Designing a nanobody against a SPOR domain-containing protein

The target is a SPOR domain-containing protein from Micrococcaceae, with this sequence: MKAYSTQTERAYDSWEDLVAEEANGYGVVVMMQAESLKSGRPQTYSRLIGPFDDQKKARNKAAAVRRAWKRAKDRDPRIKLLGVSVEPIWPDLRFGTRD

The starting nanobody, numbered sequentially like the target, is: DVQLVESGGGLVQPGGSLRLSCAASESISIILTMAWYRQGPGEQRELVAVIPSGGMTIYADSVKGRFTISRDNAKNMVYLLMSNLRPEDTAVYYCNRFLGLPWGQGTQVTVSS

Here is the predicted structure of the unmutated complex.
């Protein structure tokens, strides 16, 4: 067996099988940085795009976001792209909630 | 792109312990799934442990019960506590986002008497 989830206490033959069973698809997280209007310090902001029901669709969207960023001529130059990440959407995600 | 730097590797005897650290160069979103990978001599890189943002942890079966992944989101750190190390754990260990590229230099762990 190749992967074990501590939350479900299940073993899987592959990491892909684990993700397919325990995650609710994929999202694309876009991470940006801009100067805070209050503090003047850099602050990180995130945007989630999705969901996508398979990893390839999410990867294609992530690539499209990166291309659009590179081609944008009228974007605010003070905003910096830190990265674009494909992320499984886990069923017990804690977006500001307890455990 | 966010830079990730691995450290804490070294030479250790079988049955020993090490703690690996992964430092992010910038604040990263706490919703990212972070992971440790390893690559042994002449082997393909393999996934070792995964930590989603919500405290759930996932392990390769070969390290279950011996390795513990954790994260400190306030410090932008990810850790891998390795105990009861075996010679087959000898590898370069890499920290990354679960589905991410590119790879850093990694940190060498060598388990040998």
């Amino acid at each position: 067996m190749k992967a074990y989830s501590t939350q479900t206490e299940r073993a899987y033959d592959s990491w892909e099988d684990l993700v397919a069973e325990e995650a609710n698809g994929y999202g694309v997280v876009v991470m940006m940085q801009a100067e805070s209007l209050k503090s003047g310090r850099p602050q990180t902001y995130s945007r989630l795009i999705g969901p996508f029901d398979d990893q390839k669709k999410a990867r294609n969207k992530a690539a499209a976001v990166r291309r659009a960023w590179k081609r944008a001529k009228d974007r605010d130059p003070r905003i910096k792209l830190l990265g674009v990440s494909v992320e499984p959407i886990w069923p017990d995600l804690r977006f500001g909630t307890r455990d | 792109d966010v830079q990730l730097v691995e450290s804490g590797g070294g030479l250790v005897q079988p049955g020993g312990s090490l703690r690996l650290s992964c430092a992010a160069s910038e604040s990263i979103s706490i919703i990212l799934t972070m992971a440790w990978y390893r690559q042994g001599p002449g082997e393909q890189r393999e996934l070792v442990a995964v930590i989603p943002s919500g405290g759930m942890t996932i392990y390769a079966d070969s390290v279950k019960g011996r390795f513990t992944i954790s994260r400190d989101n306030a410090k932008n750190m990810v850790y891998l506590l390795m105990s009861n190390l075996r010679p087959e754990d000898t590898a370069v260990y890499y920290c990354n986002r679960f589905l991410g590229l590119p790879w850093g230099q990694g940190t060498q762990v060598t388990v040998s008497s």

Every structure and outcome here is a computed prediction, and none rests on a binding measurement.

What happens when the binder takes Leu32Ile in CDR1 + Ile58Gly in CDR2? The pair is predicted to be strongly deleterious. In the starting design, Leu32 rests against the target's Val29, Met31 and Glu87, while Ile58 covers its Trp15, Leu18 and Trp90. The variant has no reliable pose. Isoleucine keeps leucine's size, whereas glycine removes the side chain altogether, so lost hydrophobic packing is a plausible cause, though the trial does not separate the two.

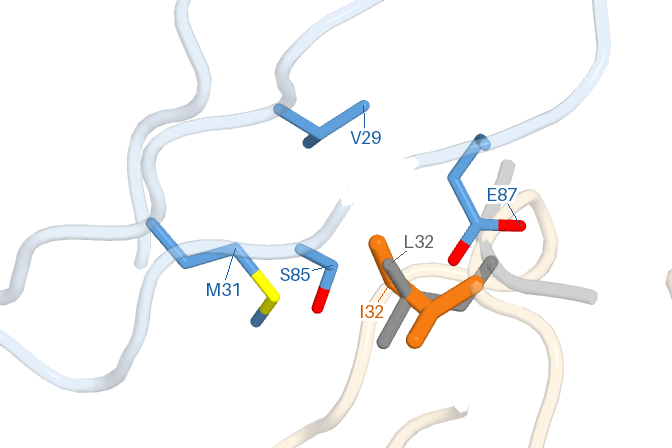
Leu32Ile near target Val29, Met31 and Glu87, with the old side chain gray, the new one orange and target residues blue. Here and below, any dashes link polar atoms that lie close in one sampled model; a bond that most other predictions lack is treated as absent in the text.

How does the starting design take Ser29Ala in CDR1 + Met56Lys + Ile58Leu in CDR2? The modelled interface deteriorates sharply. Ser29 only grazes the target's Met31 and Ser46, but Met56 lies against its Gln7 and Trp90, beside the hydrophobic patch under Ile58. Adding a charge and shifting a branch point may disturb this region, but no dependable placement emerges to show how.

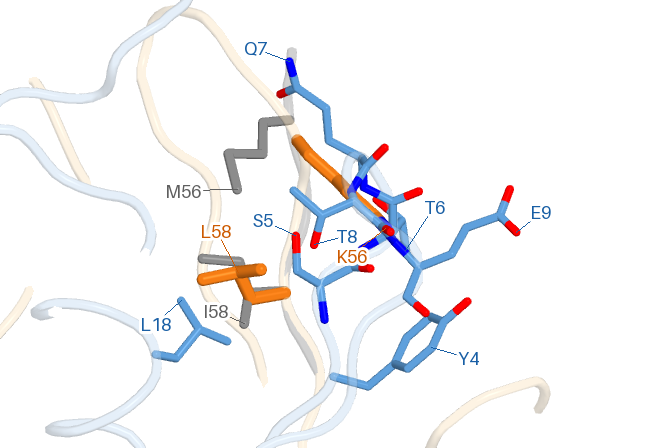
Ile58Leu and Met56Lys, overlaid on the earlier pose, near target Tyr4, Gln7 and Leu18.

What of Leu32Ile together with two CDR3 mutations, Arg97Ser + Leu99Asp? This set is expected to reduce affinity, and its pose is uncertain. The binder's Arg97 had hydrogen-bonded to target Ser85, and Leu99 had leaned on target Val86. Serine may be too short to keep that bond, and aspartate brings charge to a nonpolar contact.

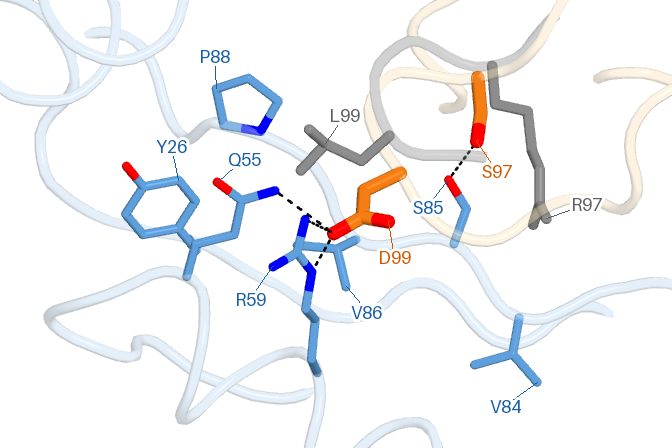
Leu99Asp and Arg97Ser near target Tyr26, Ser85 and Val86.

Does the binder gain from Ser27Thr in CDR1 + Gly54Arg in CDR2? No, predicted affinity falls steeply. Ser27 merely brushes target Thr44 and Gly54 has no stable contact, so the old contacts do not explain why the model cannot place this variant. Glycine permits backbone turns that other residues resist, and arginine might distort the loop.

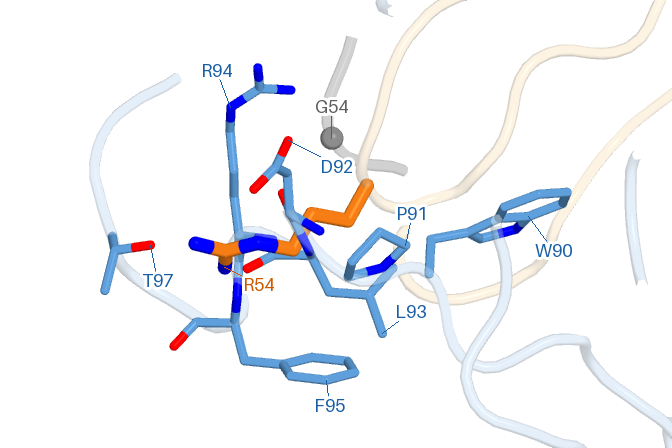
Gly54Arg, overlaid on the earlier pose, near target Trp90, Asp92 and Arg94.

Where does Val50Thr in CDR2 + Arg97Tyr in CDR3 lead? It is predicted to be highly deleterious, leaving the binding mode unresolved. Val50 sits against the target's helical Trp15, and threonine, though similar in shape, puts a hydroxyl on that nonpolar contact. Tyrosine replaces the flexible arginine that reached target Ser85 with a rigid ring. Either could be responsible.

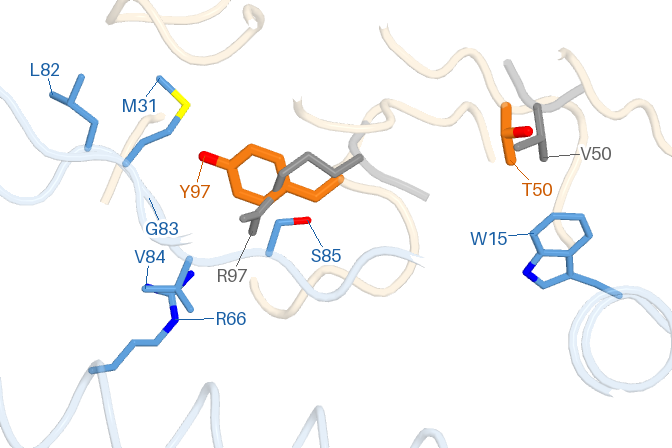
Arg97Tyr and Val50Thr near target Trp15, Val84 and Ser85.

And Ser27Arg + Phe98Ile? The modelled interface deteriorates greatly, with no trustworthy pose. The binder's Phe98, in CDR3, spans target Val19 and Pro88, and isoleucine may lack the reach and flat face to do likewise. A long, charged side chain at 27, where serine scarcely meets target Thr44, could also contribute.

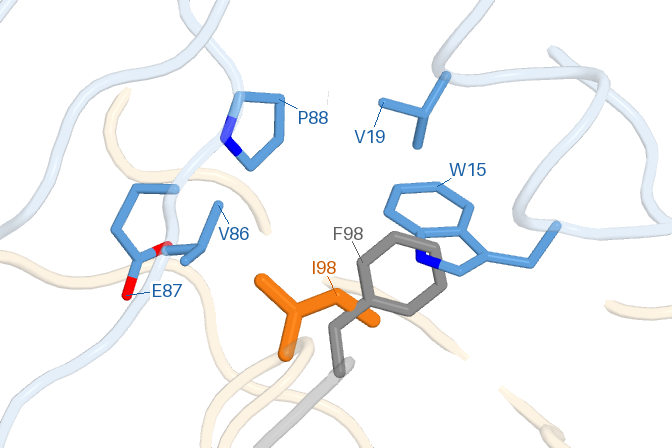
Phe98Ile near target Trp15, Val19 and Pro88.

What follows from Ser29Asp in CDR1 + Ser53Phe in CDR2? The pair is expected to reduce affinity substantially. Ser29 has only glancing contact with target Met31 and Ser46, Ser53 has no lasting contact, and the variant cannot be placed with confidence. The contacts leave this unexplained. None of the mutations so far is kept.

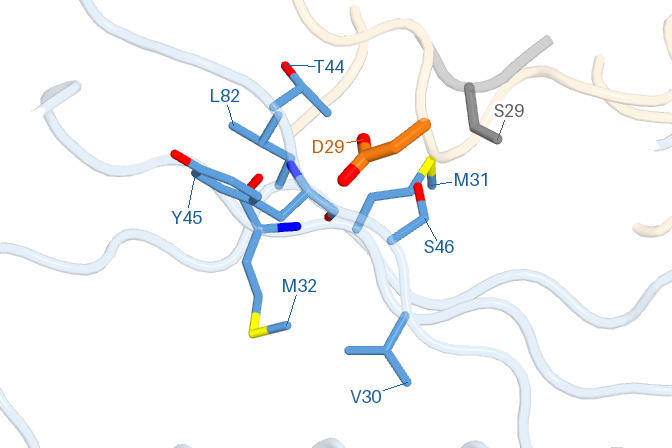
Ser29Asp, overlaid on the earlier pose, near target Met31, Thr44 and Ser46.

How does Ile31Trp + Leu32Ile in CDR1 + Met56Arg in CDR2 compare with the start? It is predicted to be beneficial and becomes the best design so far. Where Ile31 touched only target Val29, tryptophan also spreads over Ser46, Arg47, Leu48 and Leu93. Ile32 keeps leucine's partners. Arg56 retains the packing on target Gln7 and Trp90, adds Pro91, and forms salt bridges with Glu22 and Asp92. The binder's Ser29 gains a hydrogen bond to target Ser46, while its Thr33 loses one to target Glu87. Broader packing and complementary charge probably both help, but their shares are unknown.

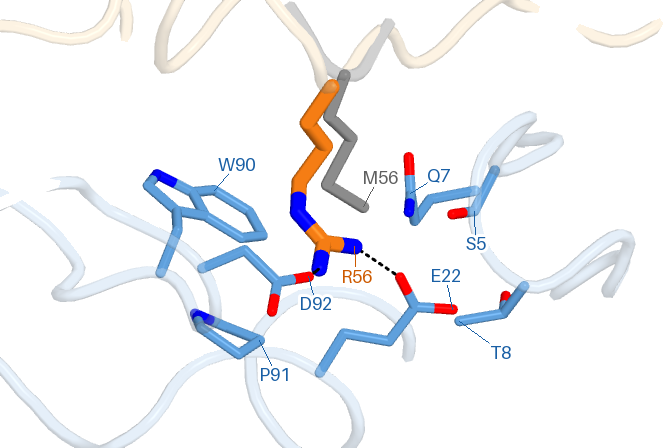
Met56Arg near target Gln7, Glu22, Trp90 and Asp92.

What does Ser27Asn + Leu99Tyr do to this design? The modelled interface deteriorates. Asn27 sits more firmly on target Thr44, but Tyr99 leaves leucine's partners, target Tyr26 and Val86, for Gln55 and Pro88. The binder's Thr33 also trades a hydrogen bond to target Trp90 for one to Glu87. The larger ring may fit poorly where leucine nestled.

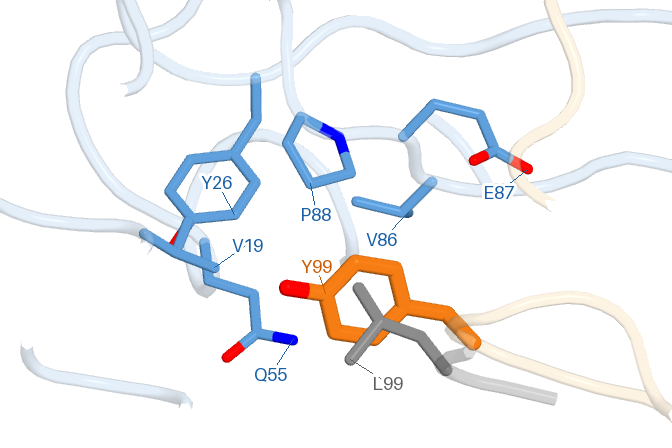
Leu99Tyr near target Tyr26, Gln55, Val86 and Pro88.

Would Glu26Tyr in CDR1 + Arg97Leu in CDR3 help? No, the prediction is deleterious. The binder gives up Glu26's hydrogen bond to target Gln33 for tyrosine packing on target Pro42, and position 97 goes from skimming target Ser85 and Glu87 to skimming Met31. Some contacts appear elsewhere, but the binder's Arg56 leaves target Pro91 and its Phe98 leaves target Val19. The exchange apparently costs more than it returns.

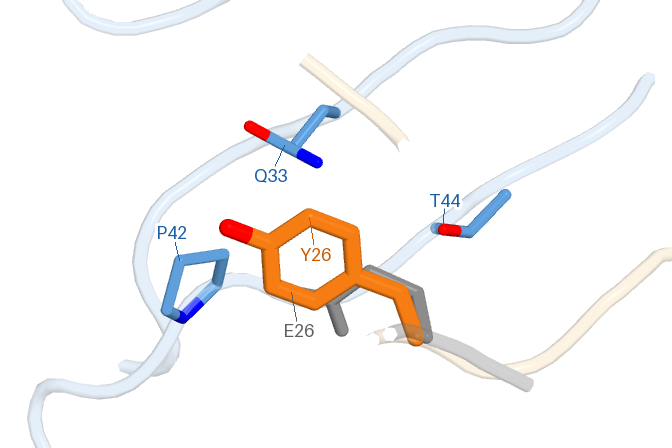
Glu26Tyr near target Gln33, Pro42 and Thr44, with the old binder overlaid on the new pose.

What comes of Ser27Thr + Pro52Ala in CDR2? The pair is expected to enhance affinity, and both mutations are carried forward. Thr27 grazes target Met31 and Thr44 as serine did, and Ala52 lies on target Trp90 as proline did, so the contacts do not explain the gain. Removing proline may let the loop relax. Since Ser27Thr is tolerated here, Gly54Arg looks the likelier cause of their earlier joint loss.

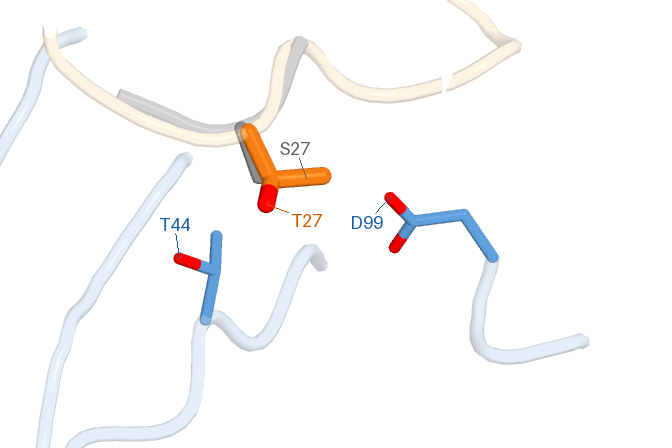
Ser27Thr near target Thr44 and Asp99.

How does the best design so far respond to Trp31Ile + Arg56Gly + Ile58Leu? The change is predicted to be severely deleterious, and no credible pose is found. It removes the ring that covers target Val29, Leu48, Leu93 and their neighbours, strips out the salt bridge to target Asp92, and reshapes the side chain over target Trp15. The combined loss of surface and charge pairing is a reasonable explanation.

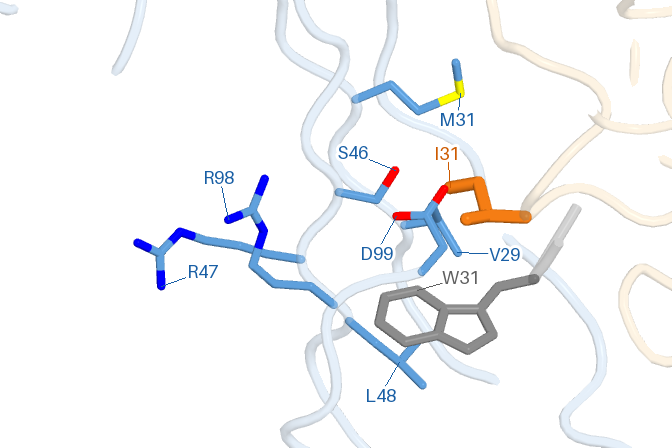
Trp31Ile, overlaid on the earlier pose, near target Val29, Ser46 and Leu48.

What about Trp31Glu + Ile32Tyr + Arg56Trp? Modelled affinity drops sharply, and the placement is unreliable. Glutamate brings charge to the largely nonpolar surface under the binder's Trp31, tyrosine may crowd target Val29, Met31 and Glu87, and tryptophan cannot form a salt bridge with target Asp92. Any of these could contribute.

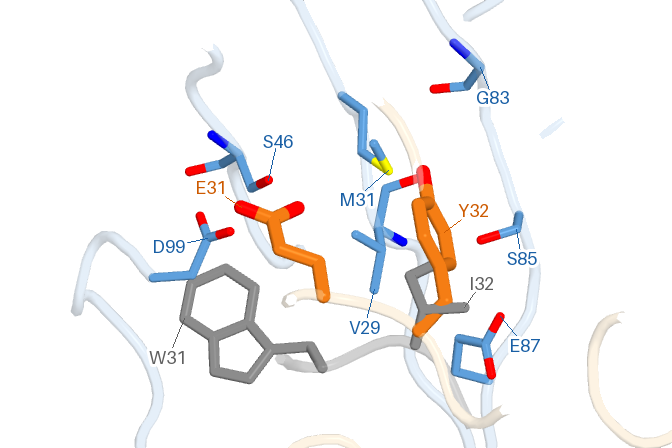
Trp31Glu and Ile32Tyr, overlaid on the earlier pose, near target Val29, Met31 and Glu87.

What if the arginine moves along CDR2, through Ser53Arg + Arg56Leu? This is expected to reduce affinity. Arg53 turns serine's hydrogen bond with target Asp92 into a salt bridge, while Leu56 keeps target Gln7 and Trp90 but loses Pro91 and Asp92. The binder's Trp31 also slips off target Leu93, though its Thr33 regains the bond to target Glu87. A salt bridge alone seems not to replace an arginine that both packs and pairs its charge.

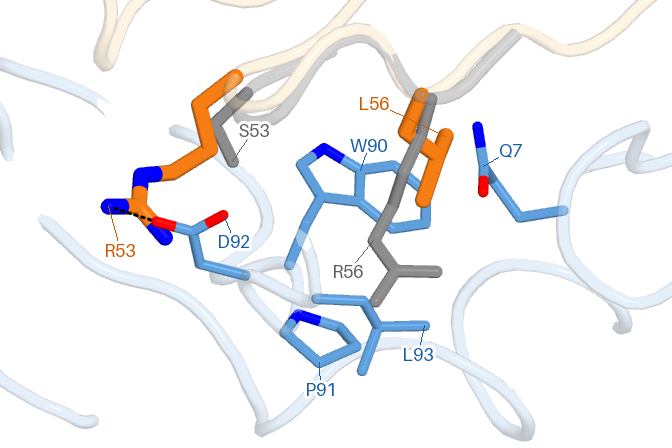
Arg56Leu and Ser53Arg near target Trp90, Pro91 and Asp92.

How does Val50Met + Ile58Gly fare? The modelled interface improves, making this the best design so far. Gly58 gives up isoleucine's packing and only brushes target Tyr4, Ser5 and Trp15, but Met50 reaches both Trp15 and Trp90, where valine met just Trp15. The binder's Ile30 gains contacts with target Thr97 and Asp99, and the backbone of its framework Leu47 hydrogen-bonds to target Trp15. Methionine may fill space that isoleucine vacates. That would fit the earlier loss with Ile58Gly, when position 50 was still valine, although other positions differed too.

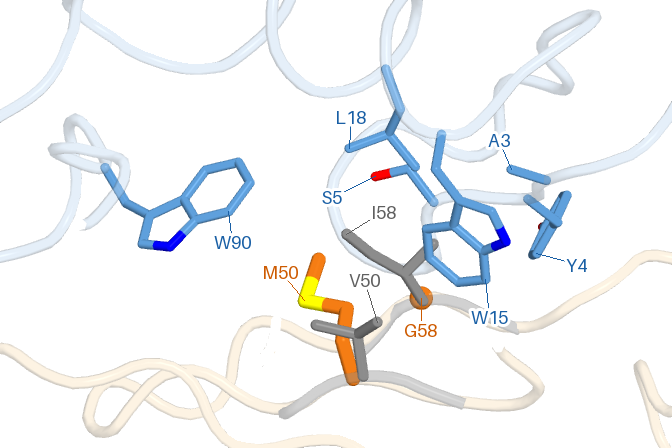
Ile58Gly and Val50Met near target Trp15, Leu18 and Trp90.

What is the effect of Ser29Arg + Met50Tyr? It is predicted to be deleterious. Arg29 forms a salt bridge with target Asp99, and Tyr50 adds target Leu18 to the two tryptophans. Yet serine's contacts with target Met31 and Ser46 vanish, the binder's Glu26 loses target Gln33 and Leu82, and its Ile30 loses target Thr97. Despite further gains elsewhere, the extra bulk may unsettle CDR1.

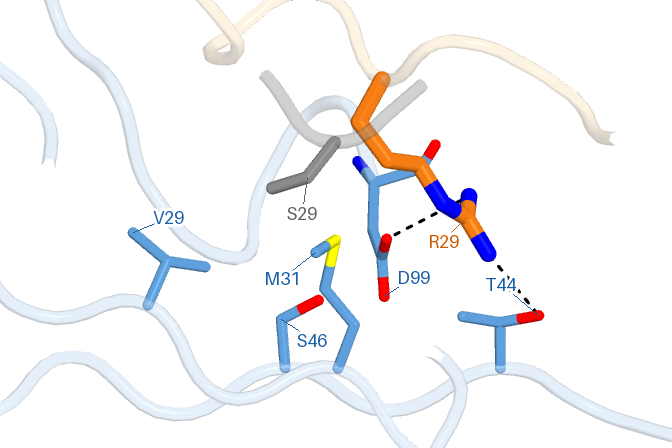
Ser29Arg near target Met31, Thr44, Ser46 and Asp99.

And Ser29Tyr + Arg56Lys? The modelled interface deteriorates, so neither is kept. Tyr29 hydrogen-bonds to target Thr44 and the Tyr45 backbone in place of Ser46 and Asp99. Lys56 keeps the salt bridge to target Glu22 and bonds to Ser5, but loses Pro91 and Asp92. The CDR2 backbone gains bonds to target Gln7, while the binder's Glu26 and Ile30 lose contacts. Arginine's broad guanidinium may span both acids better than lysine's amine, and bulk at 29 may again disturb CDR1.

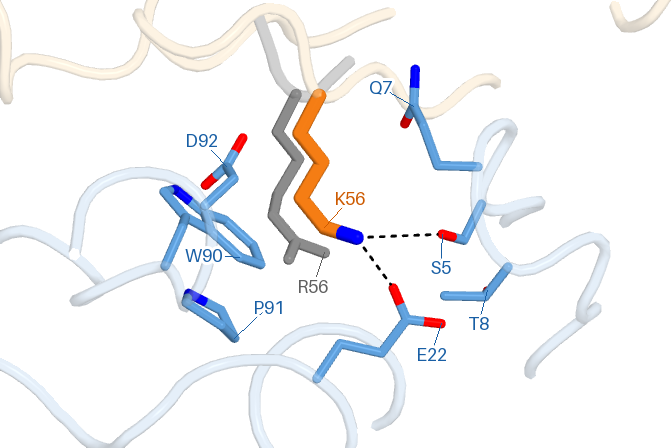
Arg56Lys near target Ser5, Glu22, Trp90 and Asp92.

The best design overall carries Ser27Thr + Ile31Trp + Leu32Ile + Val50Met + Pro52Ala + Met56Arg + Ile58Gly. It has a confidently modelled interface and is predicted to bind far better than the start. Its sequence is: DVQLVESGGGLVQPGGSLRLSCAASETISIWITMAWYRQGPGEQRELVAMIASGGRTGYADSVKGRFTISRDNAKNMVYLLMSNLRPEDTAVYYCNRFLGLPWGQGTQVTVSS

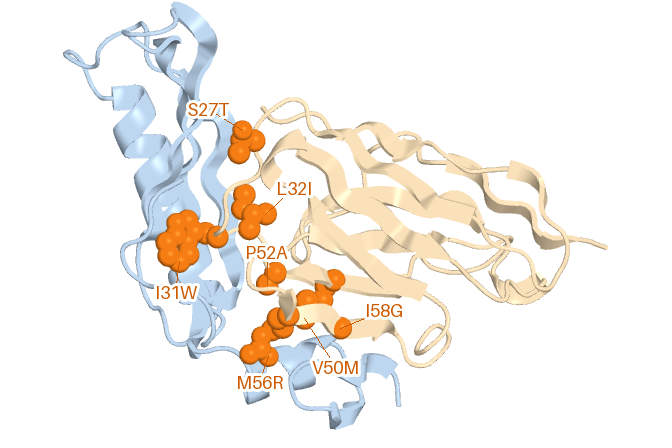
The whole final complex, with the target pale blue, the binder pale orange and side chains that differ from the start as orange spheres.

So what does this target want from a binder? In CDR1, the predictions favor a large aromatic at 31 over target Val29, Leu48 and Leu93, a branched aliphatic at 32, a small hydroxyl-bearing residue at 29, and glutamate at 26 facing target Gln33. In CDR2, they favor hydrophobic cover for target Trp15 and Trp90, here Met50 with Gly58 and Ala52, and an arginine at 56 that lies along target Trp90 and reaches Glu22 and Asp92. In CDR3, they favor keeping Arg97, Phe98 and Leu99 along the target strand from Ser85 to Pro88. The binder's Thr57, Tyr59 and Asp61, never varied, add backbone hydrogen bonds to target Thr6, Tyr4 and Lys2.

The predictions argue against bulk or charge at binder position 29, replacing Gly54 with arginine, placing polar groups on the hydrophobic contacts, and emptying position 58 without a longer side chain at 50. Because every trial combines mutations, these preferences are inferences from combinations, and no single mutation is established as the cause.